# Substitutions in a minibinder designed against a Holliday junction resolvase

The target was a Holliday junction resolvase from Lactobacillaceae.

Target sequence: MFSFDIEPLAQARPRIAPRPYPHIYDPNNVKKYKEELHSLAVQKMKESGLKLFDGALFIKISFYRPIQKSVSKKEHARRSIGHVLPVKKPDLDNYIKSTLDALNGAIWTDDAIIVDMFTRKRYSEQPRIDVEVLEIG

Starting binder sequence: MSLQMYFDNVDQAVFDAYKAIVNGASNRELDRQARIVNRALRALRRRARRDGSPEARRKLRTAERRHRPAMRAVRRAQ

The two are predicted to dock like this:
Amino acid sequence: MFSFDIEPLAQARPRIAPRPYPHIYDPNNVKKYKEELHSLAVQKMKESGLKLFDGALFIKISFYRPIQKSVSKKEHARRSIGHVLPVKKPDLDNYIKSTLDALNGAIWTDDAIIVDMFTRKRYSEQPRIDVEVLEIG
Amino acid sequence: MSLQMYFDNVDQAVFDAYKAIVNGASNRELDRQARIVNRALRALRRRARRDGSPEARRKLRTAERRHRPAMRAVRRAQ
């Protein structure tokens, strides 16, 4: 299991730059998130002595987002123990999109080989991303 | 424990059973994992019956759909 001490960041709408030619790019915060997460994943794979996974994968991903400071102390406590689920934006699919993109070439060769996935988003006082990978084929 | 936590426990138990298969676990360890999955599903079933909501029924159906192939995979690995 990998645990990355990074706040999950959802994929945002790509931007279009007209120069030097028309092309699509990520906003700066999304770009930096993907670069940081990629680097953390490369380091953990190296520390574990693991090579990139290139077979069929069954993965489990859990996104732990921070608890907003603006909520009451009572609501903060309820969120910290898992009694409240994050039912507003960012959407779970956008967390998946940015994170799978970031982990390409770090954990697996291409996310196209992911054939099965369990996923969830949750609140936590310890924002992080937990990833487990099983090569099943 | 919330309904969601019971569901998450089933998801974790199912994933751990596949992990044991992939790691070449002994028949004894595979039996242990199957018992954990069965206990987690029974606990979710009891909690969902107390709840009675459409959400509880949906979560239970999802967990049961994941349970059946996991148990077949465990048996095939033995």
């Amino acid at each position: 299991m990998f645990s990355f001490d990074i706040e999950p960041l959802a994929q945002a709408r790509p931007r279009i730059a007209p120069r030097p030619y028309p092309h699509i790019y990520d906003p700066n915060n999304v770009k930096k998130y993907k670069e940081e997460l990629h680097s953390l994943a490369v380091q953990k794979m190296k520390e574990s002595g693991l090579k990139l996974f290139d077979g069929a994968l069954f993965i489990k991903i859990s996104f732990y987002r921070p608890i907003q400071k603006s909520v009451s102390k009572k609501e903060h406590a309820r969120r910290s123990i898992g009694h409240v689920l994050p039912v507003k934006k960012p959407d779970l699919d956008n967390y998946i999109k940015s994170t799978l993109d970031a982990l390409n070439g770090a954990i697996w060769t291409d996310d196209a080989i992911i054939v099965d996935m369990f996923t969830r988003k949750r609140y936590s006082e310890q924002p992080r991303i937990d990833v487990e990978v099983l090569e099943i084929g | 424990m919330s309904l969601q936590m019971y569901f998450d426990n089933v998801d974790q138990a199912v994933f751990d059973a596949y992990k044991a298969i992939v790691n070449g676990a002994s028949n004894r360890e595979l039996d242990r994992q199957a018992r954990i999955v069965n206990r987690a599903l029974r606990a979710l079933r009891r909690r969902a019956r107390r709840d009675g909501s459409p959400e509880a029924r949906r979560k239970l159906r999802t967990a049961e759909r994941r349970h059946r192939p996991a148990m077949r995979a465990v048996r095939r690995a033995q």

Every structure and effect reported here came from computational prediction, not measurement.

## D8E

In the prediction, D8E left the binder holding the target more tightly than the starting design did. On binder helix 1, Glu8 kept the salt bridge that Asp8 had made with target Arg122, and its longer reach may have let the helix settle differently. Binder Gln12 gained packing against target Phe118, binder Tyr18 reached target Ile136, and binder Val14 moved from target Phe118 to Phe58. Binder Gln4 lost contact with target Leu85, and binder Asp11 lost its salt bridge to target Arg120. This candidate became the baseline.

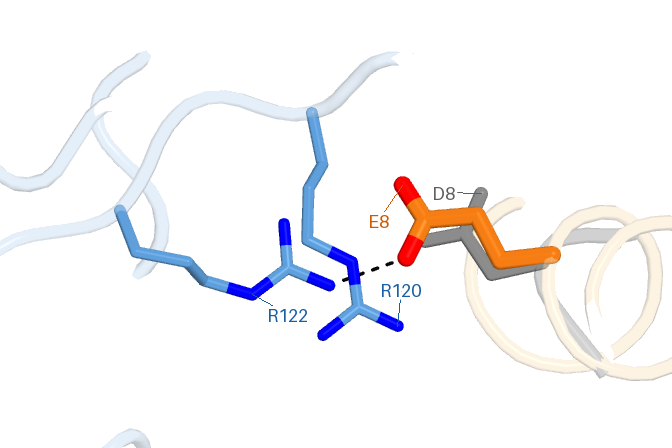
D8E near target Arg120 and Arg122, with the old binder laid onto the new pose (old side chain gray, new one orange, target residues blue). Each close-up shows one of several predicted models, with close polar atoms joined by dashes; the text goes by what most predictions agree on, which may be fewer bonds.

## V14E

V14E was expected to weaken binding. Binder Val14, on helix 1, had rested against target Phe58, whereas glutamate placed a negative charge near target Asp116. Trading a nonpolar contact for repulsion probably caused the decline, and the baseline was kept.

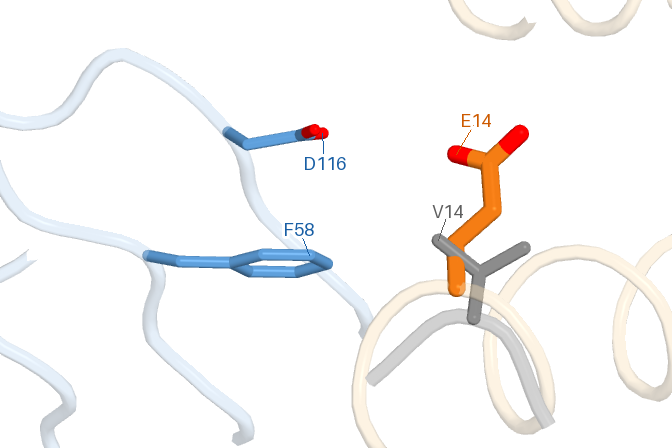
V14E beside target Phe58 and Asp116.

## Q12R

The Q12R variant's predicted affinity for the target decreased. Binder Gln12, on helix 1, had hydrogen-bonded to target Lys60 and packed against target Phe118. Arginine preserved the packing but lost the hydrogen bond and brought its positive charge close to target Lys60 and Arg120, which likely repelled it. Glutamine was retained.

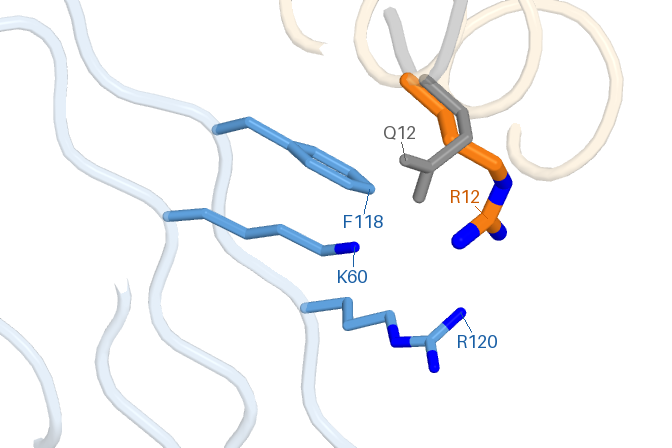
Q12R among target Lys60, Phe118 and Arg120.

## Y18L

As modelled, Y18L left the binder holding the target far less tightly. Binder Tyr18, on helix 1, had lain against target strand residues Phe58 and Ile136. Leucine may have been too small to span them, but the variant could not be placed reliably, so its contacts were unknown. The candidate was dropped.

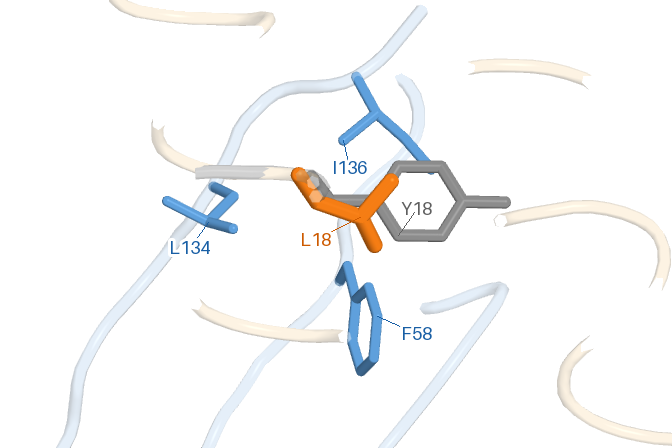
Y18L laid onto the earlier pose, with target Phe58, Leu134 and Ile136.

## D11L

D11L was predicted to strengthen binding. In the baseline, Asp11 on binder helix 1 touched target Phe118 but no longer had its salt bridge. Leucine packed against the same ring, and its hydrocarbon side chain presumably suited that surface better than an unpaired charge. Binder Arg66 also gained packing against target Asp116. The baseline now carried D8E+D11L.

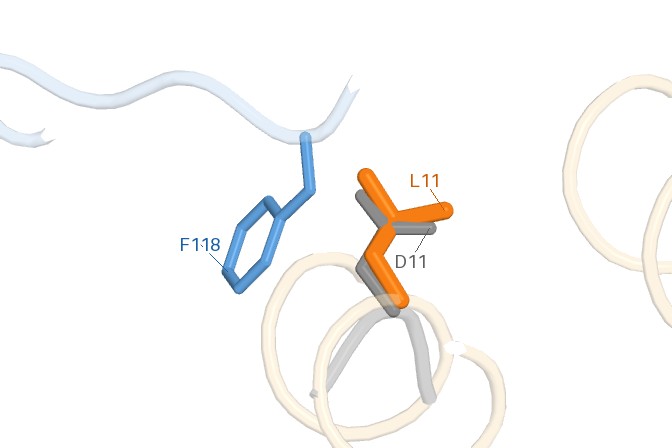
D11L against target Phe118.

## L11I+F15K+Y18M

The computed affinity of the L11I+F15K+Y18M variant fell sharply. All three substitutions altered the packing face of binder helix 1. Binder Leu11 had contacted target Phe118, and binder Tyr18 target Phe58 and Ile136, while binder Phe15 had covered target Phe58, Ile59, Lys60, Glu132 and Leu134. No dependable binding arrangement emerged. A lysine near target Lys60 was plausibly costly, but the three effects could not be separated, and none of the substitutions was kept.

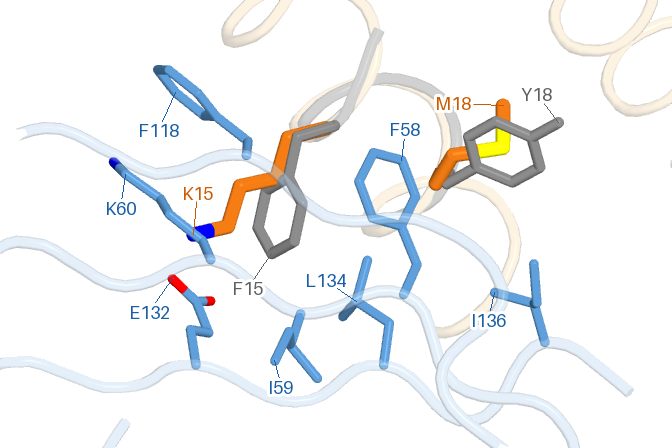
F15K and Y18M laid onto the earlier pose, with target residues including Phe58, Lys60, Leu134 and Ile136.

## M5V+K19R+R66N

M5V+K19R+R66N left the binder much more loosely bound in the prediction. On binder helix 1, Met5 had grazed target Leu85 and Arg122, whereas valine made no consistent contact. Binder Arg19 reproduced the lysine's salt bridge with target Glu132 and its packing against target Leu134.

On binder helix 3, Arg66 had packed and formed a salt bridge with target Asp116, and had hydrogen-bonded to the backbone of target Met117. Asparagine only brushed target Asp116. This was the most visible loss, although its effect was not isolated. The baseline stood.

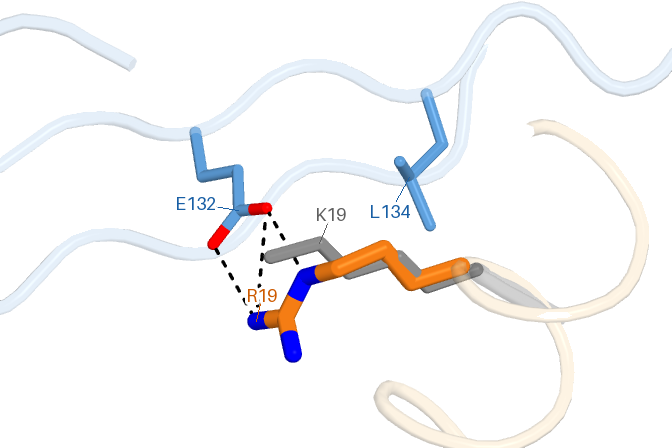
K19R beside target Glu132 and Leu134.

## R66K

R66K was expected to weaken binding greatly. Lysine kept the positive charge of binder Arg66 but lacked the branched guanidinium group, which may have helped engage target Asp116 and the Met117 backbone together. That explanation remained tentative because the variant's position on the target was uncertain. The baseline was unchanged.

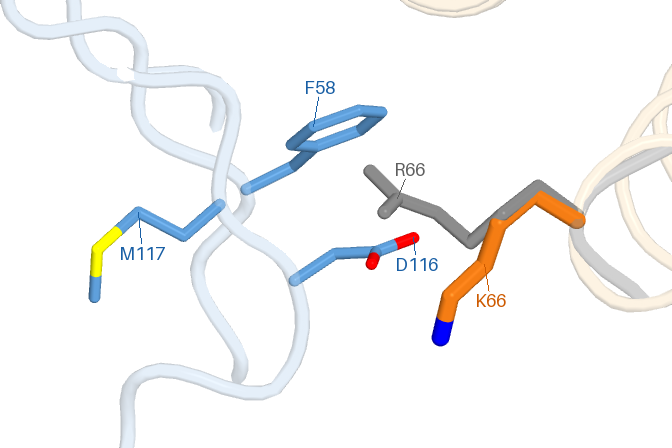
R66K laid onto the earlier pose, with target Phe58, Asp116 and Met117.

## F15M

The F15M variant's modelled affinity decreased. The binder adopted a different pose, in which its Met15 touched target Ile16, Pro18 and Pro22 instead of the strand surface around target Phe58, Lys60 and Leu134. A flexible nonpolar chain apparently could not replace the flat ring at the original site, and phenylalanine was retained.

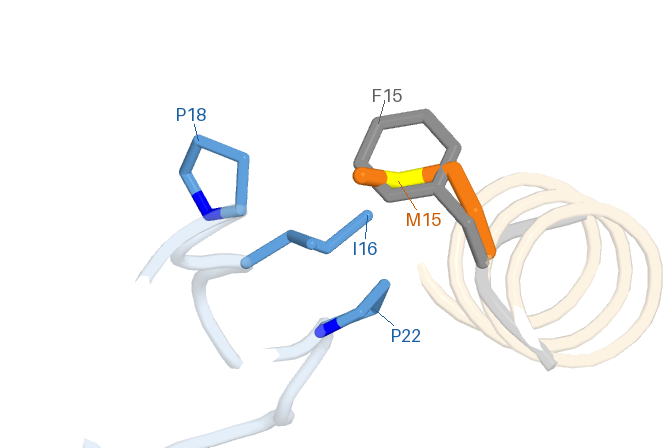
F15M with target Ile16, Pro18 and Pro22, the old binder laid onto the new pose.

## M5L+R66K+P69A

By prediction, M5L+R66K+P69A left the binder holding the target more tightly. Binder Leu5 packed against Leu85 in a target loop, which methionine had only grazed. Binder Lys66 kept the salt bridge to target Asp116, without arginine's packing or backbone hydrogen bond. Neither proline nor alanine at binder position 69 made a persistent target contact, though removing a proline may have steadied helix 3.

Because R66K alone had been strongly unfavorable, one or both of its companions apparently compensated for it or changed its setting. All three substitutions entered the baseline.

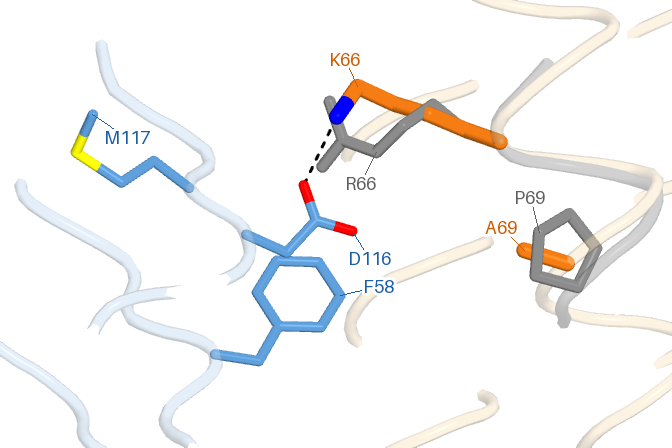
R66K and P69A with target Phe58, Asp116 and Met117.

## K66W

K66W was predicted to weaken binding substantially. Binder Trp66 packed against target Phe58, but the lysine's salt bridge to target Asp116 was gone. The aromatic contact seemingly did not make up for the missing charge, and the added bulk may also have fitted poorly. Lysine stayed.

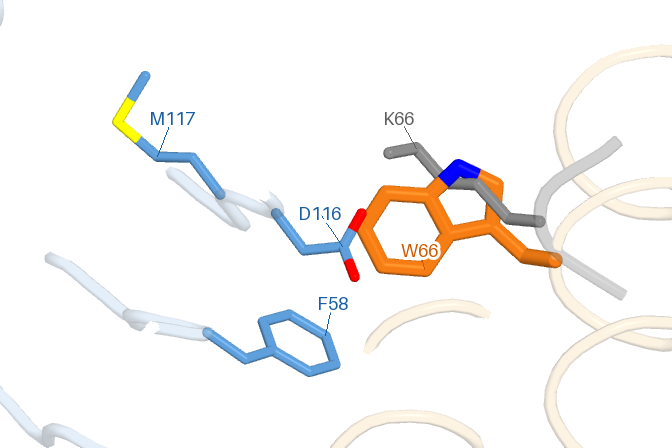
K66W with target Phe58, Asp116 and Met117.

## Y18F

The Y18F variant's computed affinity dropped steeply. The substitution removed only a hydroxyl group, yet the pose shifted, and binder residue 18 left target Phe58 and Ile136 for target Ile16, Pro22, His23 and Ile24. The tyrosine had shown no hydrogen bond to the target, so its contacts did not explain this sensitivity. The candidate was discarded.

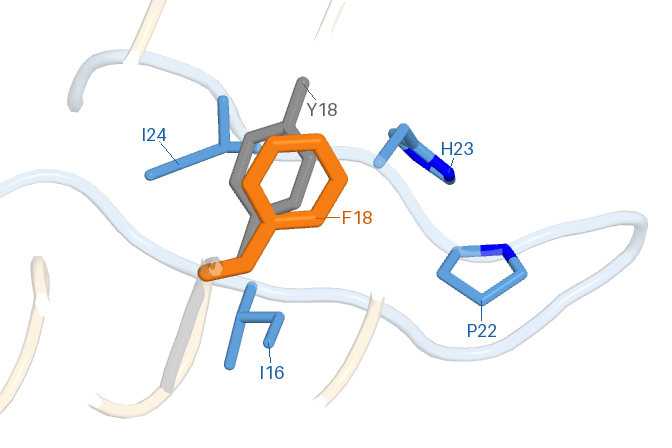
Y18F with target Ile16, Pro22, His23 and Ile24, the old binder laid onto the new pose.

## L5A

As modelled, L5A left the binder less tightly bound. Binder Leu5 had packed against target Leu85, whereas alanine, probably too short to reach it, made no lasting contact. This suggested that the loop contact was useful, without showing how much leucine had gained over methionine. The baseline kept leucine.

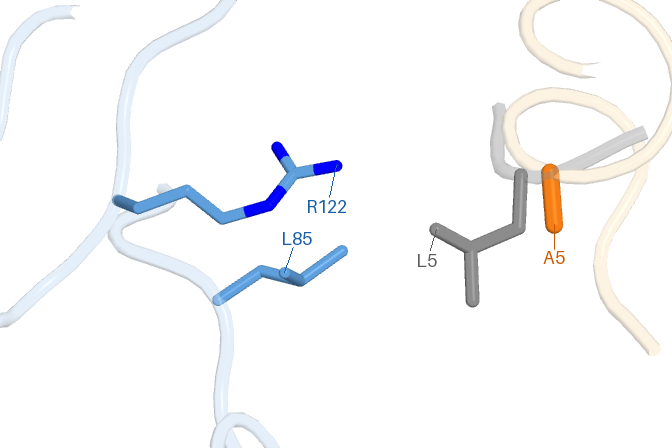
L5A near target Leu85 and Arg122.

## E8M+Q12N+F15I

E8M+Q12N+F15I was expected to weaken binding severely. Binder Glu8 had paired with target Arg122 and packed against target Phe118, and methionine removed its charge. Asparagine shortened the binder side chain that had hydrogen-bonded to target Lys60, while isoleucine replaced the ring of binder Phe15. Any of these could have contributed, and no reliable complex was obtained. The candidate was set aside.

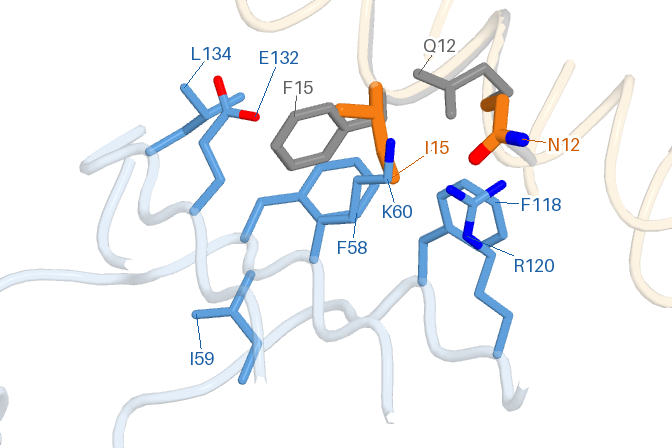
F15I and Q12N laid onto the earlier pose, with target residues including Phe58, Lys60 and Phe118.

## F15Q+V22N+K66R

The predicted affinity of the F15Q+V22N+K66R variant decreased greatly. On binder helix 1, polar amides replaced the extensively packed Phe15 and also Val22, which had lightly touched target Leu134, Glu135 and Ile136. Arginine returned at binder position 66, where lysine had paired with target Asp116. Loss of the ring was a plausible cause, but the substitutions were combined and the binding geometry was unresolved. None was carried forward.

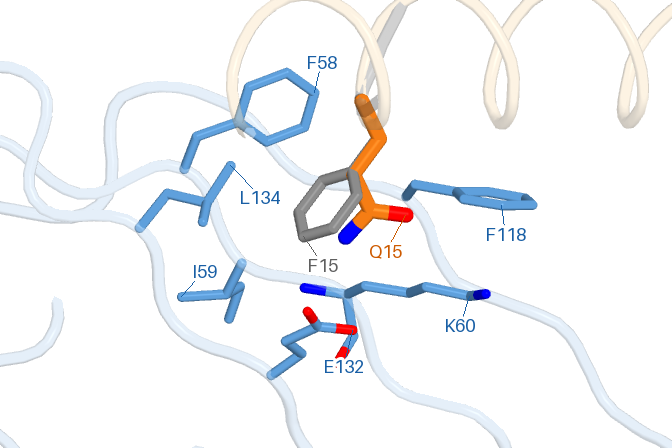
F15Q laid onto the earlier pose, with target residues including Phe58, Lys60 and Leu134.

## L5E+E8D+F15D

L5E+E8D+F15D left the binder far less tightly bound in the prediction. Acidic residues replaced binder Leu5, which had contacted target Leu85, and binder Phe15, which had sat on a largely nonpolar patch beside target Glu132. Binder position 8, the partner of target Arg122, reverted to the shorter aspartate. Each change may have hurt, but there was no trustworthy pose to examine. The baseline was retained.

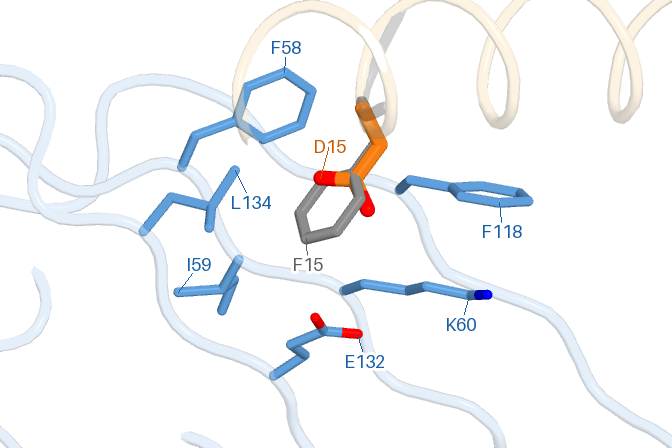
F15D laid onto the earlier pose, with target residues including Phe58, Glu132 and Leu134.

## M5L+D8E+D11L+R66K+P69A

The best design overall carried M5L+D8E+D11L+R66K+P69A. It was predicted to bind far better than the starting design, and its interface was modelled with confidence.

Final binder sequence: MSLQLYFENVLQAVFDAYKAIVNGASNRELDRQARIVNRALRALRRRARRDGSPEARRKLRTAERKHRAAMRAVRRAQ

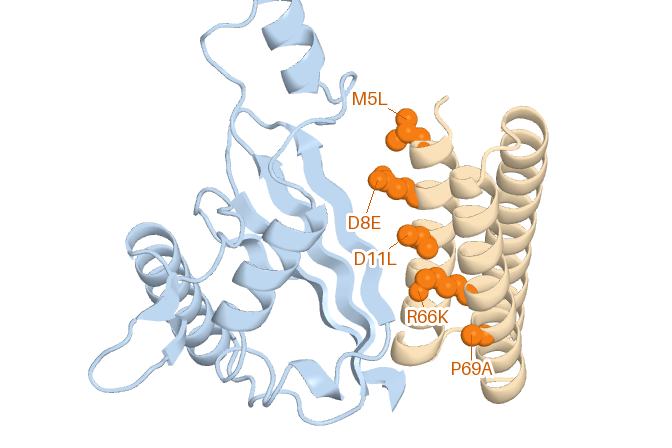
The final complex, with the target pale blue, the binder pale orange and side chains that differ from the start as orange spheres.

## What the predictions favored

The predictions favored a binder helix that laid aromatic and aliphatic side chains across the target's strands. Binder Phe15 covered the patch around target Phe58, Lys60 and Leu134, and binder Tyr18 spanned target Phe58 and Ile136. Every candidate that replaced either fared worse, even the conservative Y18F. Around them, nonpolar residues were preferred: binder Leu11 against target Phe118, binder Val14 against target Phe58, and binder Leu5 reaching target Leu85.

The favored polar residues complemented their partners. Binder Glu8, Lys19 and Lys66 formed salt bridges with target Arg122, Glu132 and Asp116, respectively, and neutral binder Gln12 hydrogen-bonded to target Lys60. Binder position 66 appeared to need a positive charge, although lysine was favored only alongside M5L+P69A.

The changes to avoid, according to these predictions, were replacing either aromatic anchor, shortening binder residues 5 or 8, removing the charge facing target Asp116, and placing like charges beside target Asp116, Lys60 or Arg120.